User: A tyrosine sits right after a proline on a helix of my target, the omega subunit of bacterial DNA-directed RNA polymerase. What would suit this surface in a nanobody?

Target: MRDDYIQNALKVITDPYILINVVSRRVKQLRLGHRPLVVSLEKMAPEDIALREIYEGKISYDLPTAGELARR

Starting nanobody: QVQLVESGGGLVQAGGSLRLSCAASRRLDSDADIAWFRQAPGKEREFVAKINWFLGVKTYGDSVKGRFTISRDKGKNTVYLQMDSLKPEDTAVYYCAARDFASPDTSEELYDYWGQGTQVTVSS

Predicted complex (target, then binder):
């Protein structure tokens, strides 16, 4: 998992718990066969695909509140 | 579902150190939180520390801050609790717990998977 991808994604989603949950949802979709929204010549881990998608503004997401994270 | 196995408990003199391990039966998902709780005789179970599997975000209980360090090794699928400057008040059964979501909330009822516990005894 690329630290530079994490740092770039944190520029978009600054709350690390929100970032974790957005990445987790996207990783589950990718593992079900959903198409990546970024292009790479190299094989990428699903986590790194999701982080790039976030940084490049390719995915839509709802930002949960702190209360929603606690109730999860 | 996941099974958790704690190890590293034992008897130690005050001021000493122990390292607890919690091995998970499968690879943990990116949103998993892993926590240590403890229960001393006659007391309620108490939050000790937690770490998020993906980013390694750490949270510590007030009574252990500065003395205990939580970490994880993704290659070994294991979470560690390094306990330094141990006091008799740290004597308890220590439990590893896990949940399949990440949250700042440390409430024990939010954890679905629990290990059997390992005894830590700190003598004066």
């Amino acid at each position: 998992m690329r630290d530079d991808y994490i740092q770039n994604a944190l520029k978009v989603i600054t709350d690390p718990y929100i970032l974790i949950n957005v990445v987790s949802r996207r990783v589950k979709q990718l593992r079900l066969g959903h198409r990546p929204l970024v292009v790479s010549l190299e094989k990428m881990a699903p986590e790194d695909i999701a982080l790039r998608e976030i940084y490049e503004g390719k995915i839509s997401y709802d930002l949960p509140t702190a209360g929603e994270l606690a109730r999860r | 579902q996941v099974q958790l196995v704690e190890s590293g408990g034992g008897l130690v003199q005050a001021g000493g150190s122990l390292r607890l391990s919690c091995a998970a039966s499968r690879r943990l998902d990116s949103d998993a939180d892993i926590a240590w709780f403890r229960q001393a005789p006659g007391k309620e179970r108490e939050f000790v520390a937690k770490i998020n599997w993906f980013l390694g975000v750490k949270t510590y209980g007030d009574s252990v801050k500065g003395r205990f360090t939580i970490s994880r090794d993704k290659g070994k699928n294991t979470v560690y609790l390094q306990m330094d400057s141990l006091k008799p008040e740290d004597t308890a059964v220590y439990y590893c717990a896990a949940r399949d979501f990440a949250s700042p909330d440390t409430s024990e009822e939010l954890y679905d998977y629990w290990g059997q516990g390992t005894q830590v005894t700190v003598s004066s």

Expert: All structures and binding effects here come from computation, not experiment. Numbering runs sequentially along each chain, not by an antibody scheme. Each mutant is compared with the parent sequence, the best design so far. The starting nanobody has no reliable pose.

User: Does D29->F/S103->A bind less or more avidly than the parent sequence?

Expert: About equally avidly, by prediction, so neither change is kept. F29 in CDR1 finds no lasting partner, and A103 in CDR3 only grazes target Y17 and L69.

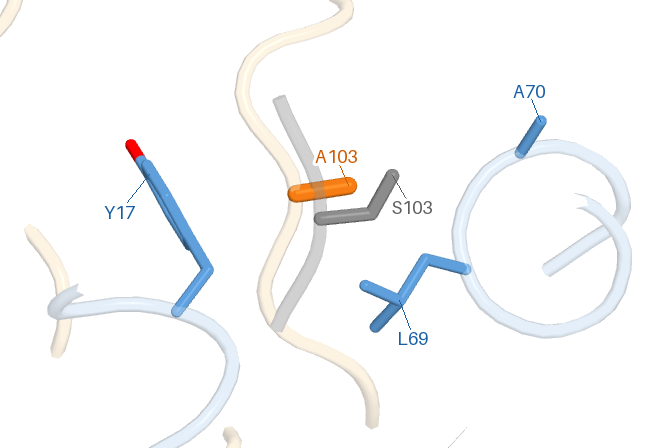
S103->A near target Y17, L69 and A70, with the old side chain gray, the new one orange and target residues blue. Here and below, any dashes link polar atoms that lie close in one sampled model; the description keeps to bonds found in a majority of the models.

User: I'm deciding whether to order D29->F/N52->G. Does it bind better or worse?

Expert: Worse; predicted binding drops, and the parent sequence stays. Neither design settles convincingly on the target, so contacts cannot explain the effect of these CDR1 and CDR2 changes.

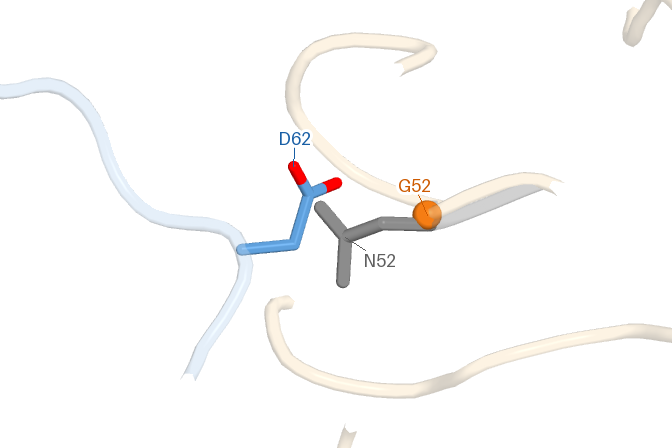
N52->G near target D62, with the old binder laid onto the new pose.

User: Compare F54->L/V57->I with the parent sequence: which binds more tightly?

Expert: The mutant, as modelled, and it becomes the parent sequence. A defined pose emerges, with CDR2 against the target's helices: binder L54 rests on target V23, S24 and E47, and binder I57 on target P16 and I20. Aliphatic side chains plausibly suit this largely nonpolar patch, though neither change can be credited alone.

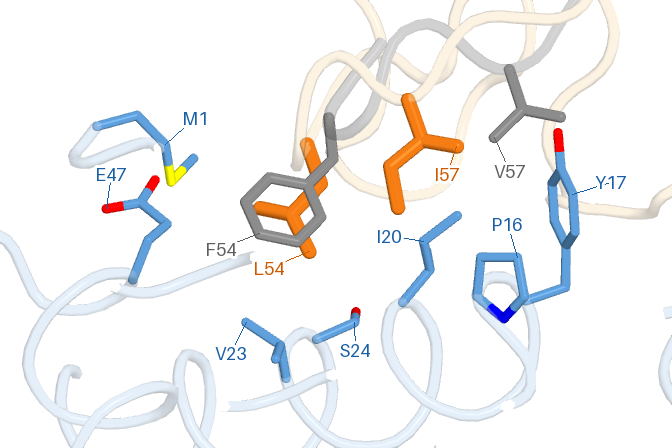
F54->L/V57->I near target P16, I20, V23, S24 and E47.

User: Up, down or flat: binding after D31->T/D33->T?

Expert: Down, in the prediction. In the parent's CDR1, D31 hydrogen-bonds to target S24 and forms salt bridges with target K28 and R72, while D33 brushes target Y17. The mutant has no dependable pose, perhaps because neutral threonine cannot replace those charge pairs.

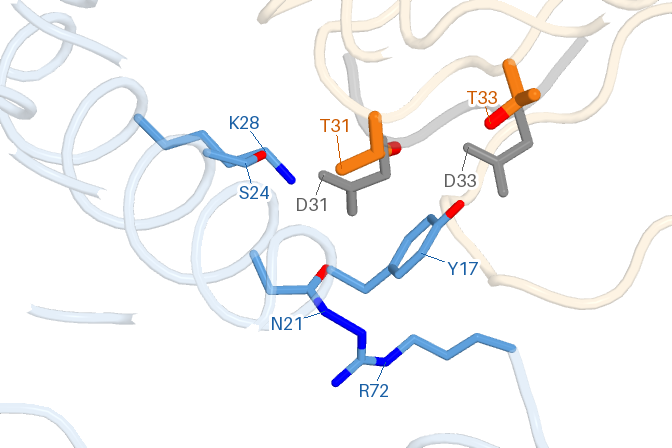
D31->T/D33->T near target Y17, S24, K28 and R72.

User: Real talk, is L55->F/F101->G bad news for binding?

Expert: Yes, predicted binding suffers. L55 in CDR2 lies against target M1, L19, I20 and V23, and phenylalanine loses V23. In CDR3, F101 leans on target A70 and R72, whereas glycine only skims target N21. Binder D31 also loses its bridge to target K28, and binder L54 trades target S24 for M1 and I20. Either change could be responsible.

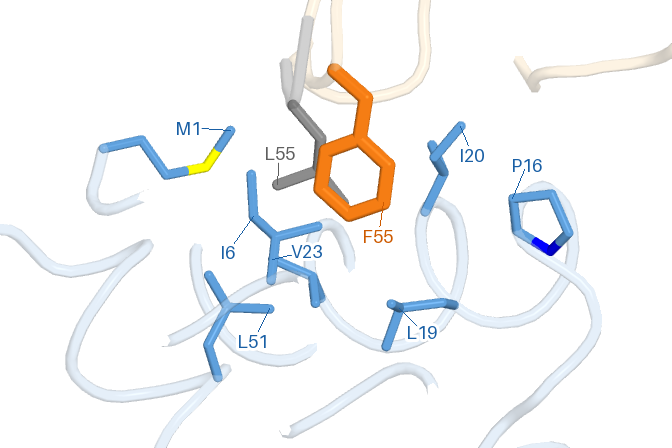
L55->F near target M1, L19, I20 and V23.

User: Does S103->F bind less or more avidly?

Expert: Less avidly, as computed. Binder S103 only grazes target Y17, L69 and A70. Phenylalanine presses on the latter two, and binder S30 gains a hydrogen bond to target S24, but binder A102 loses its packing on Y17. The bulky ring may nudge CDR3 out of a better fit.

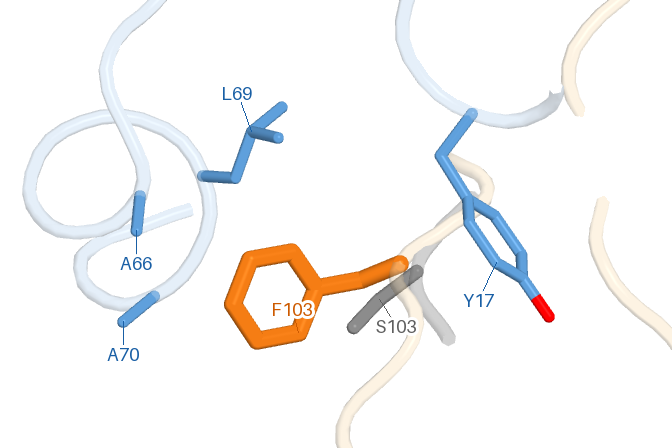
S103->F near target Y17, A66, L69 and A70.

User: If I order L54->M/D100->G, should I expect better or worse binding?

Expert: Neither; it is predicted to be about the same, so the parent sequence stays. Methionine keeps leucine's contacts with target V23, S24 and E47 and adds I20, suggesting room for either nonpolar chain. Binder position 100 in CDR3 has no stable contact before or after.

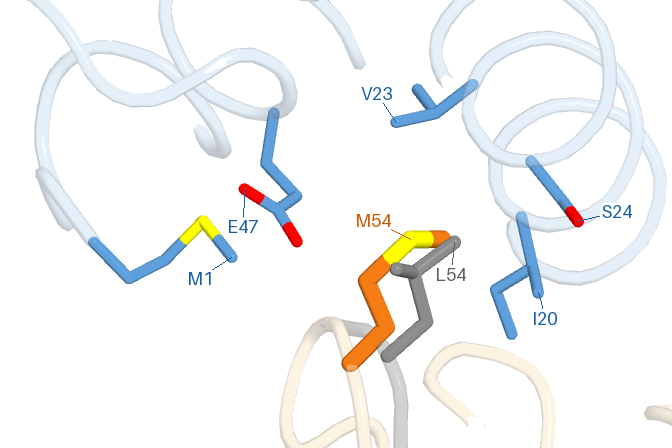
L54->M near target I20, V23, S24 and E47.

User: Which binds more tightly, A102->G or the parent sequence?

Expert: Neither; they look equivalent in the model, and alanine stays. It sits against target Y17 and I20, while glycine merely brushes Y17. The bridge from binder D31 to target K28 also goes, so neither it nor the alanine's methyl seems essential.

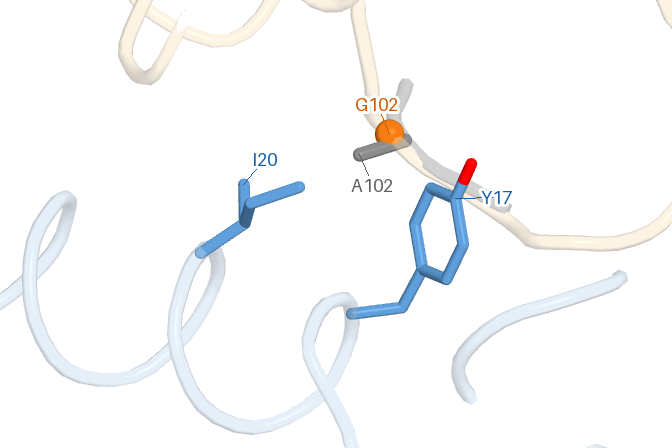
A102->G near target Y17 and I20.

User: Up, down or flat after N52->Y/L110->M?

Expert: Predicted binding goes down. In the parent, N52 rests on target I20, and L110 in CDR3 just reaches target A70. The mutant cannot be placed reliably. Tyrosine may be too large beside I20, but its effect is not isolated.

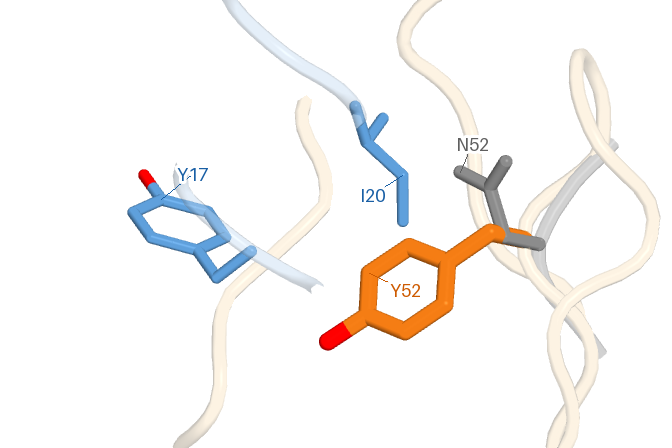
N52->Y near target Y17 and I20.

User: Is L55->Y bad news for binding?

Expert: Yes, modelled binding suffers badly. Leucine nestles among target M1, L19, I20 and V23, and this single change leaves no convincing pose. A rigid ring with a polar hydroxyl probably fits poorly among those greasy side chains.

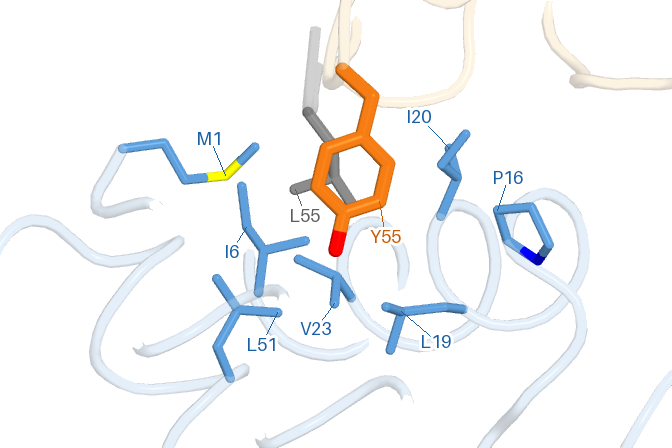
L55->Y near target M1, L19, I20 and V23.

User: Does L110->A bind less or more avidly?

Expert: More avidly, by prediction, making it the new parent sequence. Leucine has only a glancing contact with target A70, and alanine has no persistent contact, so the interface does not explain the gain.

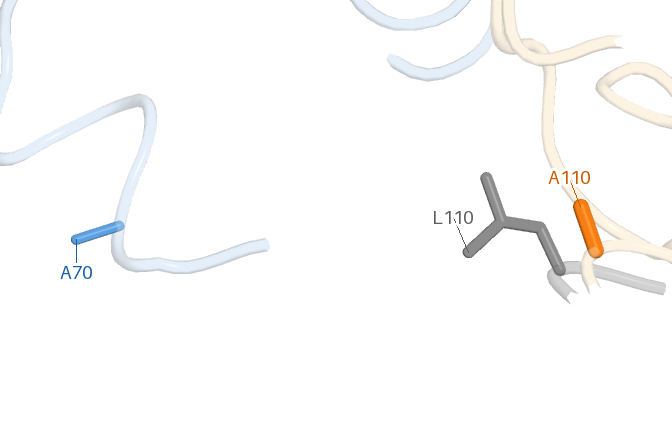
L110->A near target A70.

User: I'm considering ordering N52->I/I57->A. Better or worse?

Expert: Better; expected binding improves, and both changes carry forward. Binder I52 covers target P16, Y17 and I20, where asparagine meets only I20. Binder A57 keeps P16 but gives up I20. The pose shifts: binder S30 gains a hydrogen bond to target E47, and binder D31 and L54 move onto I20. Meanwhile L54 leaves target V23 and S24, and binder K50 loses a hydrogen bond to Y17. A nonpolar chain at 52 and a smaller one at 57 may together seat CDR2 more snugly.

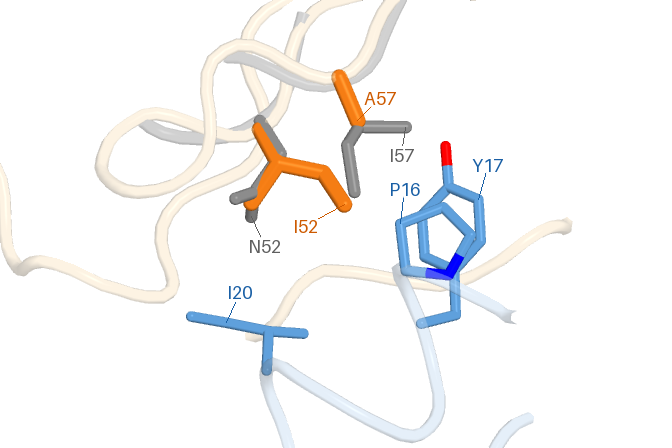
N52->I/I57->A near target P16, Y17 and I20, with the old binder laid onto the new pose.

User: Compare A57->E/T59->L with the parent sequence: which binds more tightly?

Expert: The parent sequence, by a wide predicted margin. In its CDR2, A57 lies on target P16 and T59 skims target Y17, while the mutant lacks a trustworthy pose. Putting a charge against proline's nonpolar ring could be costly, though the leucine may contribute.

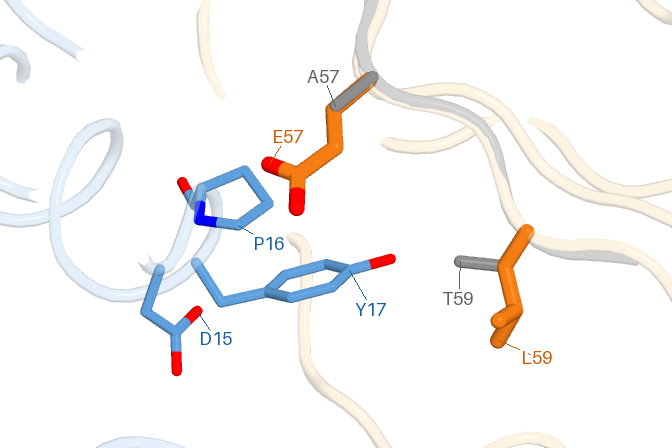
A57->E/T59->L near target D15, P16 and Y17, with the mutant laid onto the earlier design's pose.

User: Up, down or flat: binding after A32->S/D33->G?

Expert: Up, as computed, and this becomes the parent sequence. In CDR1, position 32 makes no lasting contact either way, and glycine gives up D33's light touch on target Y17. Binder K50 also stops packing against Y17. Removing a charge near that ring might help, but the contacts offer no clear explanation.

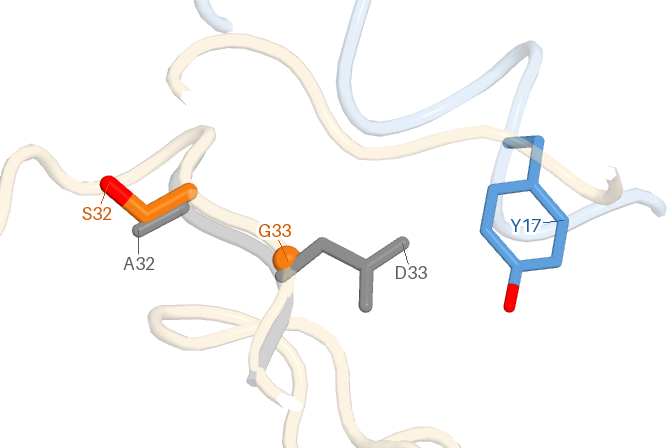
A32->S/D33->G near target Y17.

User: Frankly, is L55->F/P104->T bad news?

Expert: Yes, predicted binding falls sharply. Yet binder position 55 still meets target I6, P16, L19 and I20, and position 104 in CDR3 still meets target Y17. Binder S103 even gains hydrogen bonds to the backbone of target L69 and A70. The contacts don't account for the fall; an awkward ring fit or the loss of proline's rigidity might.

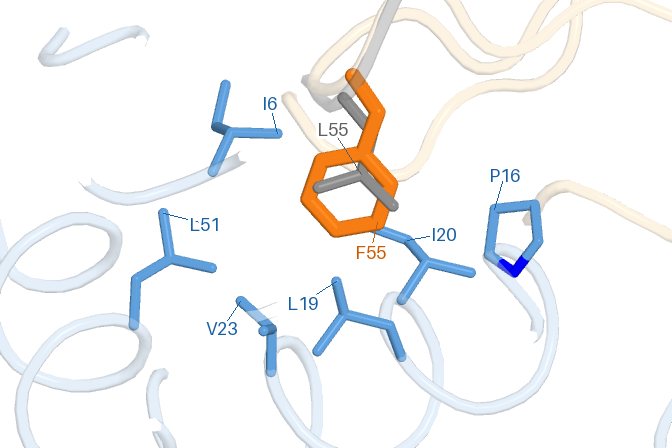
L55->F near target I6, P16, L19 and I20.

User: Does D31->N/F101->W bind less or more avidly?

Expert: Less avidly, in the model, so neither change is kept. Binder D31 rests on target I20 and S24 and hydrogen-bonds to S24, whereas asparagine only grazes them. Tryptophan keeps F101's contact with target R72, adding a backbone hydrogen bond there and packing on target N21 and S24, but binder S30 loses its packing on target E47. The larger ring may crowd CDR1, or the aspartate itself may matter.

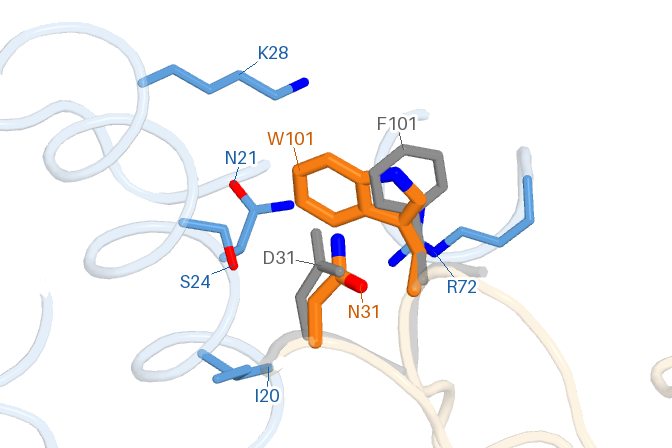
D31->N/F101->W near target I20, N21, S24 and R72.

User: Which design comes out best, and what does this target want?

Expert: The best carries A32->S/D33->G/N52->I/F54->L/V57->A/L110->A. It is predicted to bind far better than the start, with a confidently modelled interface.

Final nanobody: QVQLVESGGGLVQAGGSLRLSCAASRRLDSDSGIAWFRQAPGKEREFVAKIIWLLGAKTYGDSVKGRFTISRDKGKNTVYLQMDSLKPEDTAVYYCAARDFASPDTSEEAYDYWGQGTQVTVSS

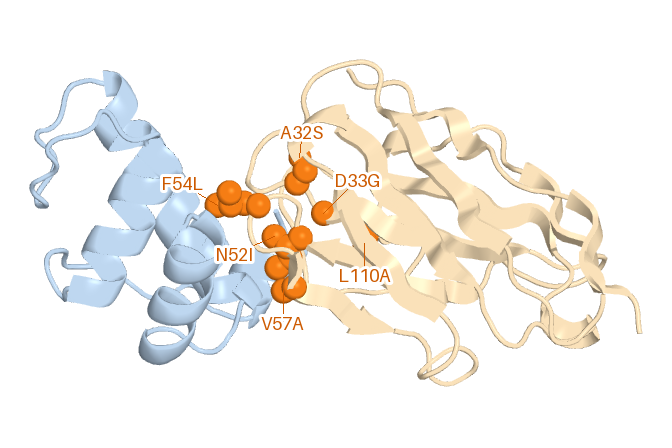
The final complex, with the target pale blue, the binder pale orange and side chains that differ from the start as orange spheres.

The predictions favor an aliphatic CDR2 over the helical patch around target P16, Y17 and I20. Binder I52 spans all three, a small A57 covers P16, and L54 meets target I20 and E47, with methionine apparently tolerated there in an earlier pose. Leucine at 55, against target I6, P16, L19 and I20, is the clearest preference.

Around that core, target Y17 takes packing from binder A102 and P104 and, in the final model, a hydrogen bond from binder K50. Short polar side chains suit the edge, where binder S30 and D31 hydrogen-bond to target E47 and S24, respectively. Binder F101 lays its ring on target R72, whose backbone hydrogen-bonds with binder R99.

The predictions disfavor tyrosine at binder position 55 and phenylalanine at 103. Paired changes also cast doubt on phenylalanine at 55, glycine or tyrosine at 52, glutamate at 57, and replacing D31, F101 or P104. Added bulk and extra contacts alone do not ensure better predicted binding.